Designing a nanobody against a Bacillota 8-oxo-dGTP diphosphatase

The surface this nanobody covers on 8-oxo-dGTP diphosphatase from Bacillota spans strands, loops and helices. A pair of leucines lies on one strand, a proline and an isoleucine offer a helical nonpolar patch, and polar and charged side chains fill much of the remainder. All structures here are models, and every statement about binding rests on computation rather than experiment.

Target sequence: MKQVTAAIIRQDNKVLIAQRAADDECGLLWEFPGGKLEEGETPEECITREIKEELNLDVEVIDIFTTSIYRYNSQDIKFTVFNVRLIGGNLRLNVHNQVKWVDINQLKNYNFMPADIEFVEKLVRDV

Starting nanobody: EVQLVESGGGVVQPGRSLRLSCAASGFTISDDDMHWVRQAPGKGLEWIGNINQNGVLNYNPSLKSLVTISRDDSTNTLYLQMNSLRAEDTAIYYCARIAIRKEGGFYHAKLSWGKGTLVTVSS

Predicted structure:
Amino acid sequence: MKQVTAAIIRQDNKVLIAQRAADDECGLLWEFPGGKLEEGETPEECITREIKEELNLDVEVIDIFTTSIYRYNSQDIKFTVFNVRLIGGNLRLNVHNQVKWVDINQLKNYNFMPADIEFVEKLVRDV
Amino acid sequence: EVQLVESGGGVVQPGRSLRLSCAASGFTISDDDMHWVRQAPGKGLEWIGNINQNGVLNYNPSLKSLVTISRDDSTNTLYLQMNSLRAEDTAIYYCARIAIRKEGGFYHAKLSWGKGTLVTVSS
Repeated sequence: MKQVTAAIIRQDNKVLIAQRAADDECGLLWEFPGGKLEEGETPEECITREIKEELNLDVEVIDIFTTSIYRYNSQDIKFTVFNVRLIGGNLRLNVHNQVKWVDINQLKNYNFMPADIEFVEKLVRDV
Repeated sequence: EVQLVESGGGVVQPGRSLRLSCAASGFTISDDDMHWVRQAPGKGLEWIGNINQNGVLNYNPSLKSLVTISRDDSTNTLYLQMNSLRAEDTAIYYCARIAIRKEGGFYHAKLSWGKGTLVTVSS
């Protein structure tokens, strides 16, 4: 089963969301940043690496926010979503159009990747 | 069949305003998330903003003072008002539609693009 990680990066009552590049297959949709698990990598190592690669940010994993299974092209994908703490780095957008710090109560104003919609719903419920 | 047809482009002098239209057919514009995106010569796509299915507006922070997005549900048309145009606003302007649907317990997204309308800001 393919594994993907994502990060909930918080500052105060805001979370960091990222808009996919406009020329991407699902461009213009928003997501929580993350990526595919590589061979020999733990999910914690994966999310730390992906956030550094995509955004040039250093994060520390706090705990698991949620896990889910999403079906895409007849494949099941396991998502592991982490709560993380921002500990350093200088923001650089290596793959995304933009990022925003968004109040949790305003996340409904953004359209997310289908797999990420349930992460938004849980964030709103847990407030 | 979903179609998006942009119009209102052309040559305009710097400092002027221009309103672009996107006529939609094959769906109800107020049901979906409608976007404006542009591509300057030799550049990548730049998101301008959107009006979503709840009527909520969002803008690219770098452009928010220069643009206004609206829609007219009675004519099924999306608009982009651009003010104080500059040479750097020269681009092909596209409208795009994102539809998110839940089928069989899973969410799906469908993205549709118009063909674009050229805006040239030149003396």

Residues are numbered sequentially along each chain, not by an antibody scheme. In the starting model, binder H35 in CDR1, framework residues V37 and W47, and I98 in CDR3 gather around target L28. Binder D33, Q53 and I100 meet target N111, while binder F106, Y107 and A109 cover the region from target Y70 and R71 to P114, I117 and E121. Each variant makes one substitution in the best design so far and is compared with it.

L111M, in CDR3, is expected to enhance affinity. The leucine only grazes target G27, whereas methionine packs against target C26. Its longer, unbranched side chain probably reaches this loop more easily. M111 is carried forward.

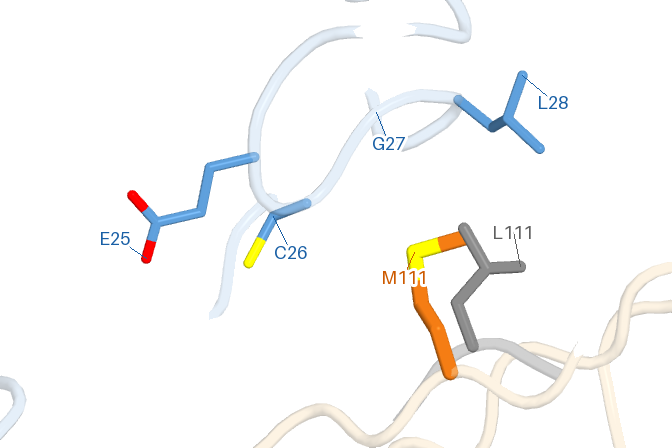
L111M, with the old side chain in gray, the new one in orange, and target E25, C26, G27 and L28 in blue. In every panel, a dashed line is a polar contact in that particular model; the text follows the consensus of the predictions, so the two can differ.

I100M, also in CDR3, is expected to reduce affinity sharply. Isoleucine rests against target N111, and with methionine the model no longer places the binder reliably. The stiffer, branched isoleucine may help hold the loop in shape, but there are no dependable new contacts to inspect. I100 stays.

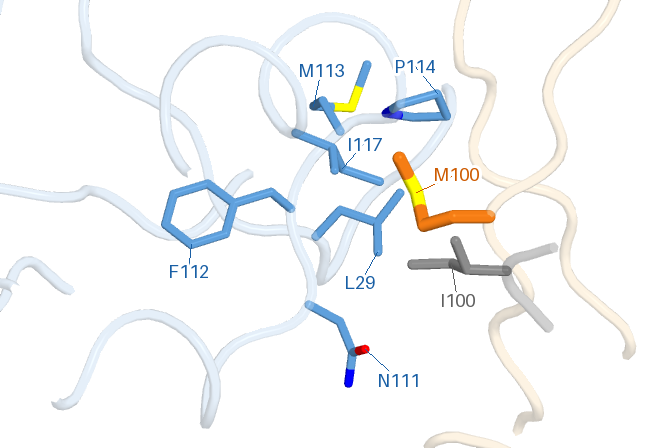
I100M, laid onto the earlier design's pose, near target L29, N111, F112 and P114.

For Y107N in CDR3, a large reduction in affinity is expected. Tyrosine packs against target P114 and I117, hydrogen-bonds to target E121, and forms a backbone hydrogen bond with target Y70. The asparagine variant has no trustworthy binding arrangement. A small amide probably cannot both cover the nonpolar patch and reach the glutamate, and Y107 is retained.

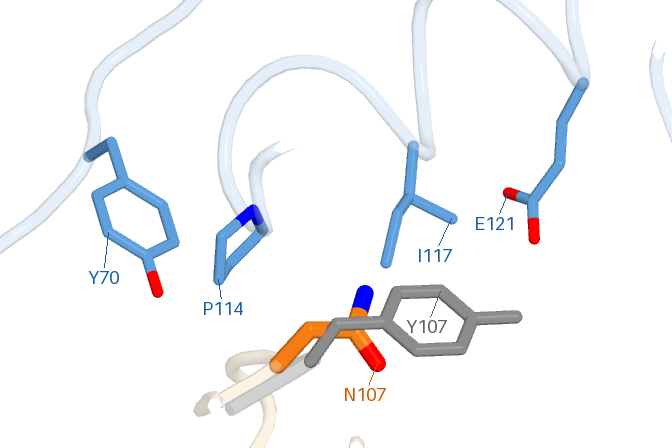
Y107N with target Y70, P114, I117 and E121.

In CDR2, N58D is expected to enhance affinity. The asparagine's hydrogen bond to target K100 becomes a salt bridge. Aspartate has almost the same shape, so the likely benefit is a negative charge placed beside the lysine with little rearrangement. Elsewhere, binder F106 loses its packing against target Y70. The best design so far now carries D58 and M111.

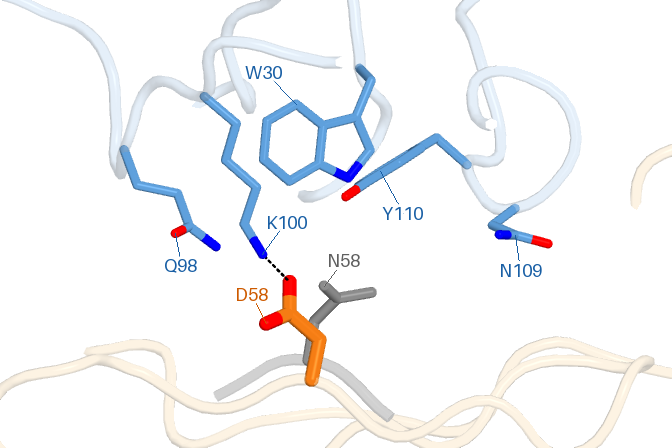
N58D with target W30, Q98, K100, N109 and Y110.

The CDR3 substitution I98L is expected to reduce affinity. Isoleucine touches both target L28 and L29, while leucine keeps only L29. These side chains are the same size but branch at different carbons, which suggests that shape matters here as well as hydrophobicity. I98 remains.

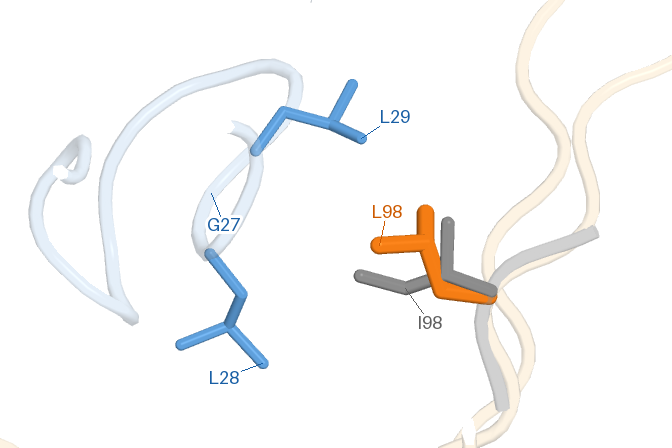
I98L beside target G27, L28 and L29.

With N52Q in CDR2, affinity is expected to be greatly reduced. Either amide hydrogen-bonds to the backbone of target N109, but the neighboring binder Q53 loses its hydrogen bond to target N111. Fitting the extra methylene may displace the loop, a cost that new packing between binder F106 and target R71 apparently does not repay. N52 is kept.

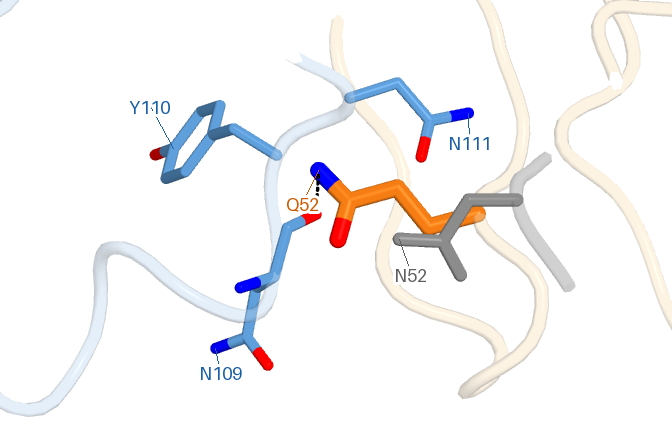
N52Q beside target N109, Y110 and N111.

Y107L, in CDR3, is expected to reduce affinity severely. Leucine still lies against target P114 and I117 and makes a backbone hydrogen bond to target Y70, and binder F106 gains contact with target R71. What disappears is the hydrogen bond to target E121. Taken with Y107N, this suggests that the site favors tyrosine's combination of a broad ring and a distant hydroxyl. The tyrosine stays.

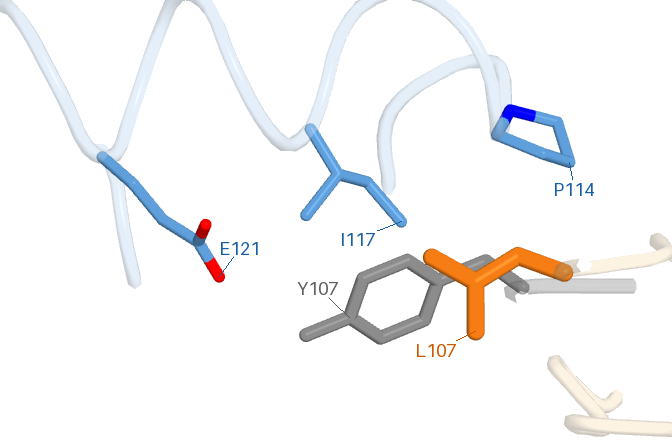
Y107L with target P114, I117 and E121.

In CDR1, H35V is expected to bring a steep reduction in affinity. Valine packs against target L28, as histidine does, but binder D33 loses its packing with target N111, while binder Y107 gains packing with target E121. The histidine ring may support the surrounding interface in a way the smaller valine cannot. The variant is set aside.

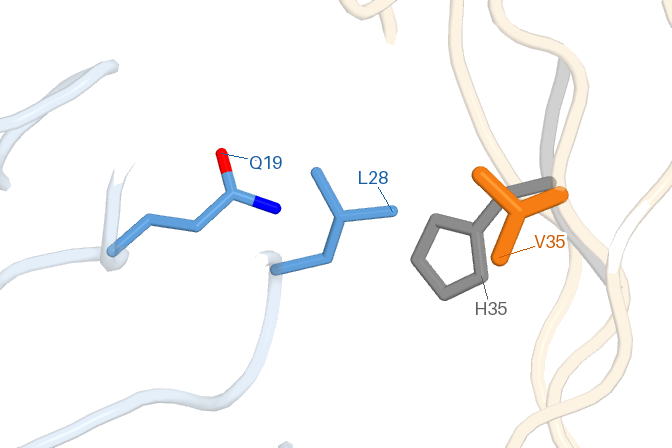
H35V near target Q19 and L28.

V56N, in CDR2, is expected to leave affinity about the same. Both side chains merely brush target N109, so exchanging a nonpolar group for a polar one probably matters little at this fringe of the interface. The best design so far keeps V56.

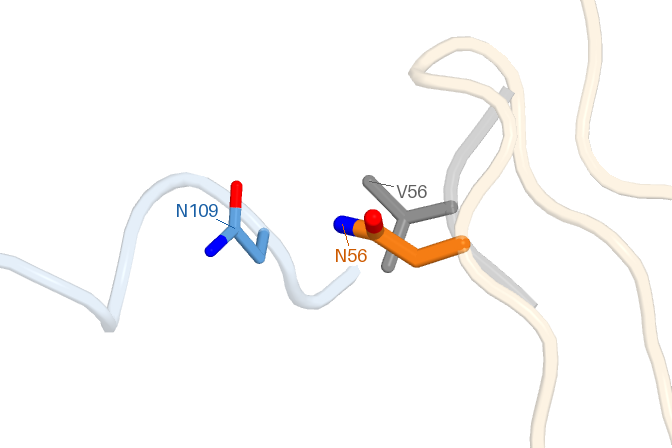
V56N next to target N109.

The CDR2 substitution Q53Y is expected to reduce affinity greatly. Glutamine hydrogen-bonds to target N111, whereas tyrosine makes only glancing contact with target K108 and N111. Tyrosine can form hydrogen bonds too, but its rigid ring probably puts the hydroxyl out of position for this partner. Q53 is retained.

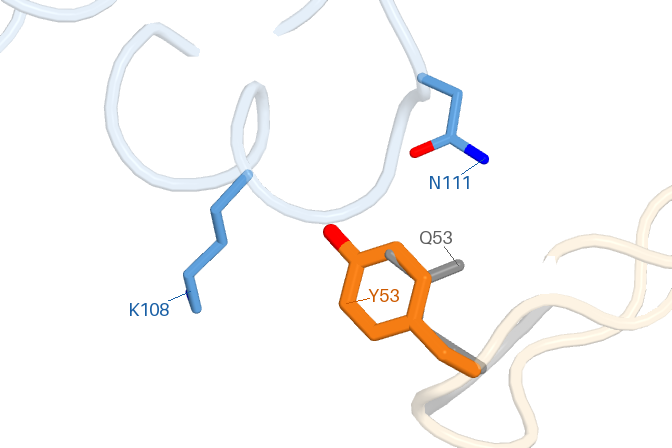
Q53Y with target K108 and N111.

For D58T in CDR2, the expectation is strongly reduced affinity. The salt bridge to target K100 gives way to a faint touch from threonine, which is neutral and has less reach. Binder F106 regains its packing against target Y70, yet that seems a poor exchange for the charge pair. D58 stays in place.

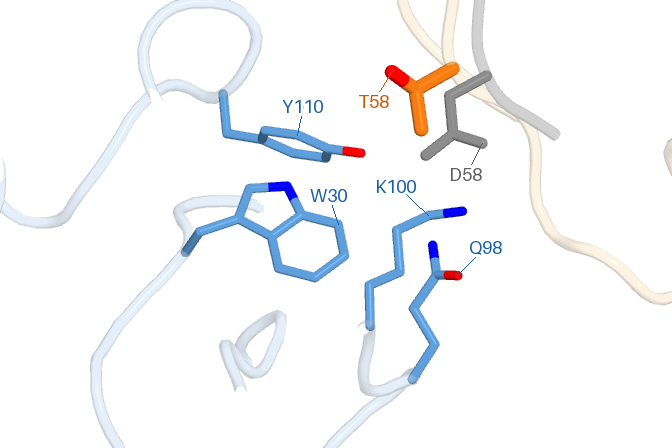
D58T with target W30, Q98, K100 and Y110.

H35S, in CDR1, is expected to reduce affinity by a wide margin. Serine scarcely reaches target L28, against which histidine packs, and added packing from binder F106 to target R71 and from binder Y107 to target E121 does not compensate. Since a smaller nonpolar residue and a smaller polar one both fare badly, the size and shape of the ring probably matter. H35 remains.

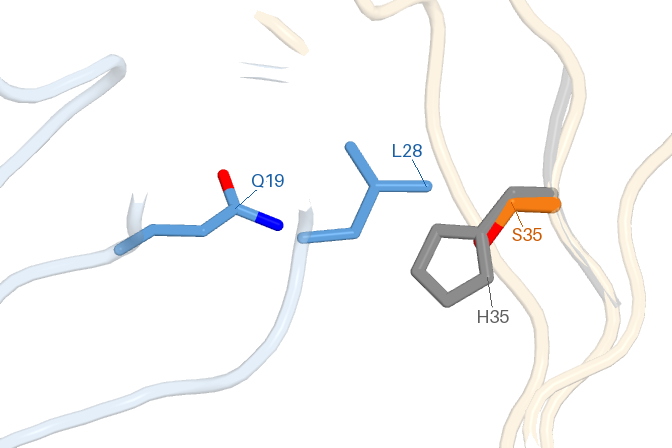
H35S near target Q19 and L28.

With H108F in CDR3, essentially no change in affinity is expected. Histidine skims target P114, and phenylalanine skims target Y70 and P114. Neither ring settles firmly against the surface, which may be why extra hydrophobicity earns nothing. H108 is kept.

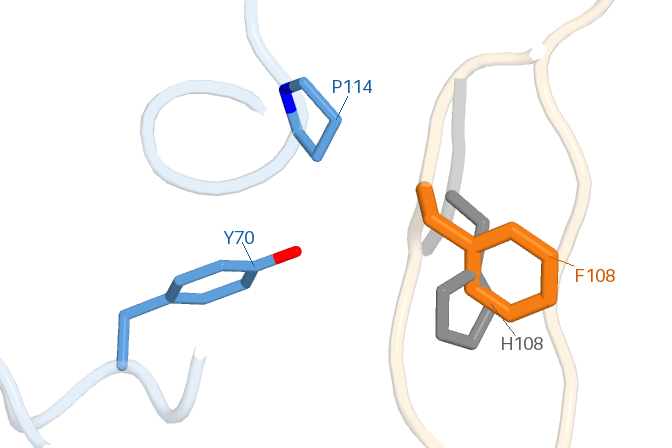
H108F with target Y70 and P114.

Q53K, in CDR2, is expected to reduce affinity. The hydrogen bond to target N111 is lost, and lysine finds no lasting partner on the target. As with tyrosine at this position, the likely cost is removal of a well-placed amide, a group that can both donate and accept hydrogen bonds. The glutamine stays.

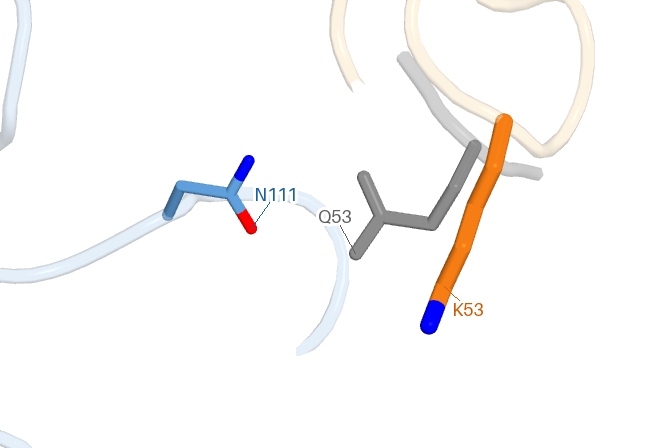
Q53K next to target N111.

In CDR3, I98Y is expected to leave affinity roughly unchanged. Tyrosine gives up the isoleucine's contact with target L28 but keeps L29, packs against target C26 and G27, and hydrogen-bonds to the G27 backbone. These additions plausibly balance the loss, a compensation that leucine lacks. With no clear advantage to the change, I98 is retained.

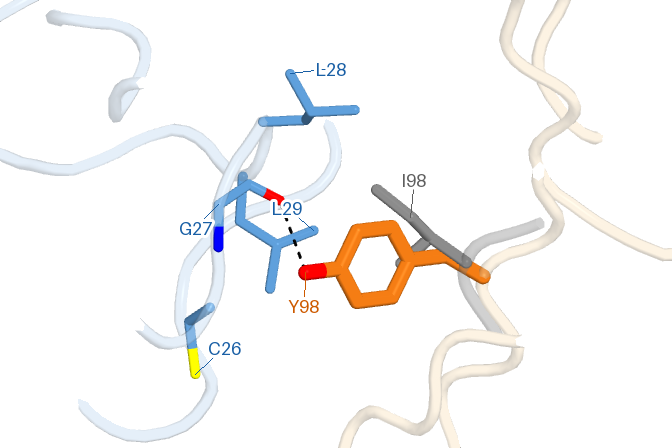
I98Y beside target C26, G27, L28 and L29.

At the same position, I98M is expected to reduce affinity drastically. Like leucine, methionine holds on to target L29 and loses L28 with nothing in return. The contacts do not explain why it fares worse than leucine. The best design so far keeps its isoleucine.

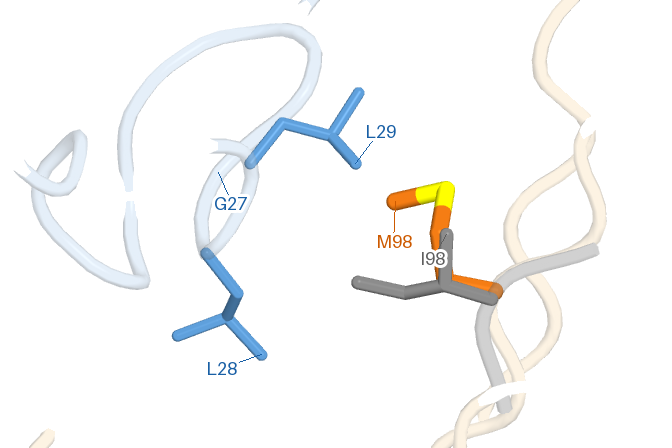
I98M beside target G27, L28 and L29.

F106Q, in CDR3, is expected to enhance affinity. The phenylalanine's contacts with target Y70 and R71 come and go among the variants, and in the best design so far it has no stable contact. Glutamine packs against Y70 and hydrogen-bonds both to that residue and to the backbone of R71. Its amide probably suits polar groups that a phenyl ring cannot satisfy. Binder framework residue W113 also gains packing against target L28. Q106 is carried forward.

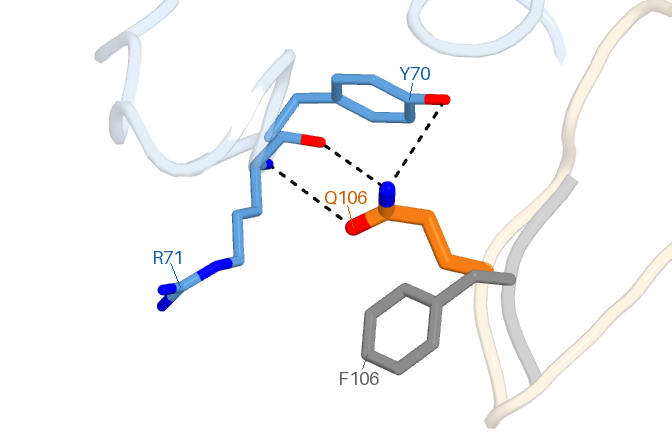
F106Q with target Y70 and R71.

The best design overall combines N58D, F106Q and L111M. Together they are expected to enhance affinity greatly over the starting nanobody, and the interface is modelled with confidence.

Final nanobody: EVQLVESGGGVVQPGRSLRLSCAASGFTISDDDMHWVRQAPGKGLEWIGNINQNGVLDYNPSLKSLVTISRDDSTNTLYLQMNSLRAEDTAIYYCARIAIRKEGGQYHAKMSWGKGTLVTVSS

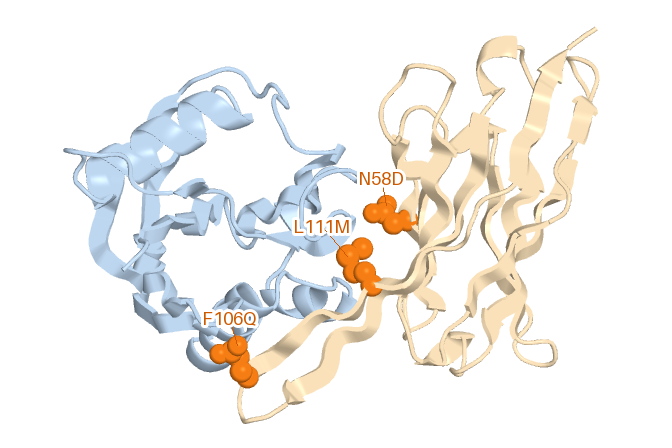
The final complex, with the target in pale blue, the binder in pale orange, and the side chains from N58D, F106Q and L111M as orange spheres.

The predictions favor a binder that packs closely around target L28 and L29, using H35, V37, W47, I98 and W113, with binder M111 reaching target C26 and binder L45 against target A22 and D23. Binder position 35 favors histidine over smaller residues. Position 98 favors isoleucine or, about equally, a tyrosine that engages the adjoining loop, while leucine and methionine are best avoided there. On the helical patch, binder Y107 supplies both a ring for target P114 and I117 and a hydroxyl for target E121, and neither asparagine nor leucine replaces it.

Around that packing, the predictions favor polar groups of matching charge and reach: aspartate at binder position 58 for target K100, glutamine at 106 for target Y70 and R71, asparagine at 52 for the backbone of target N109, and glutamine at 53 for target N111, which binder D33 and I100 also contact. Binder positions 56 and 108 touch lightly and tolerate the substitutions tried. The changes to avoid include removing the charge at 58, lengthening N52, exchanging the Q53 amide for a ring or a positive charge, and putting methionine at 100. On this surface, even a conservative substitution can carry a large predicted cost.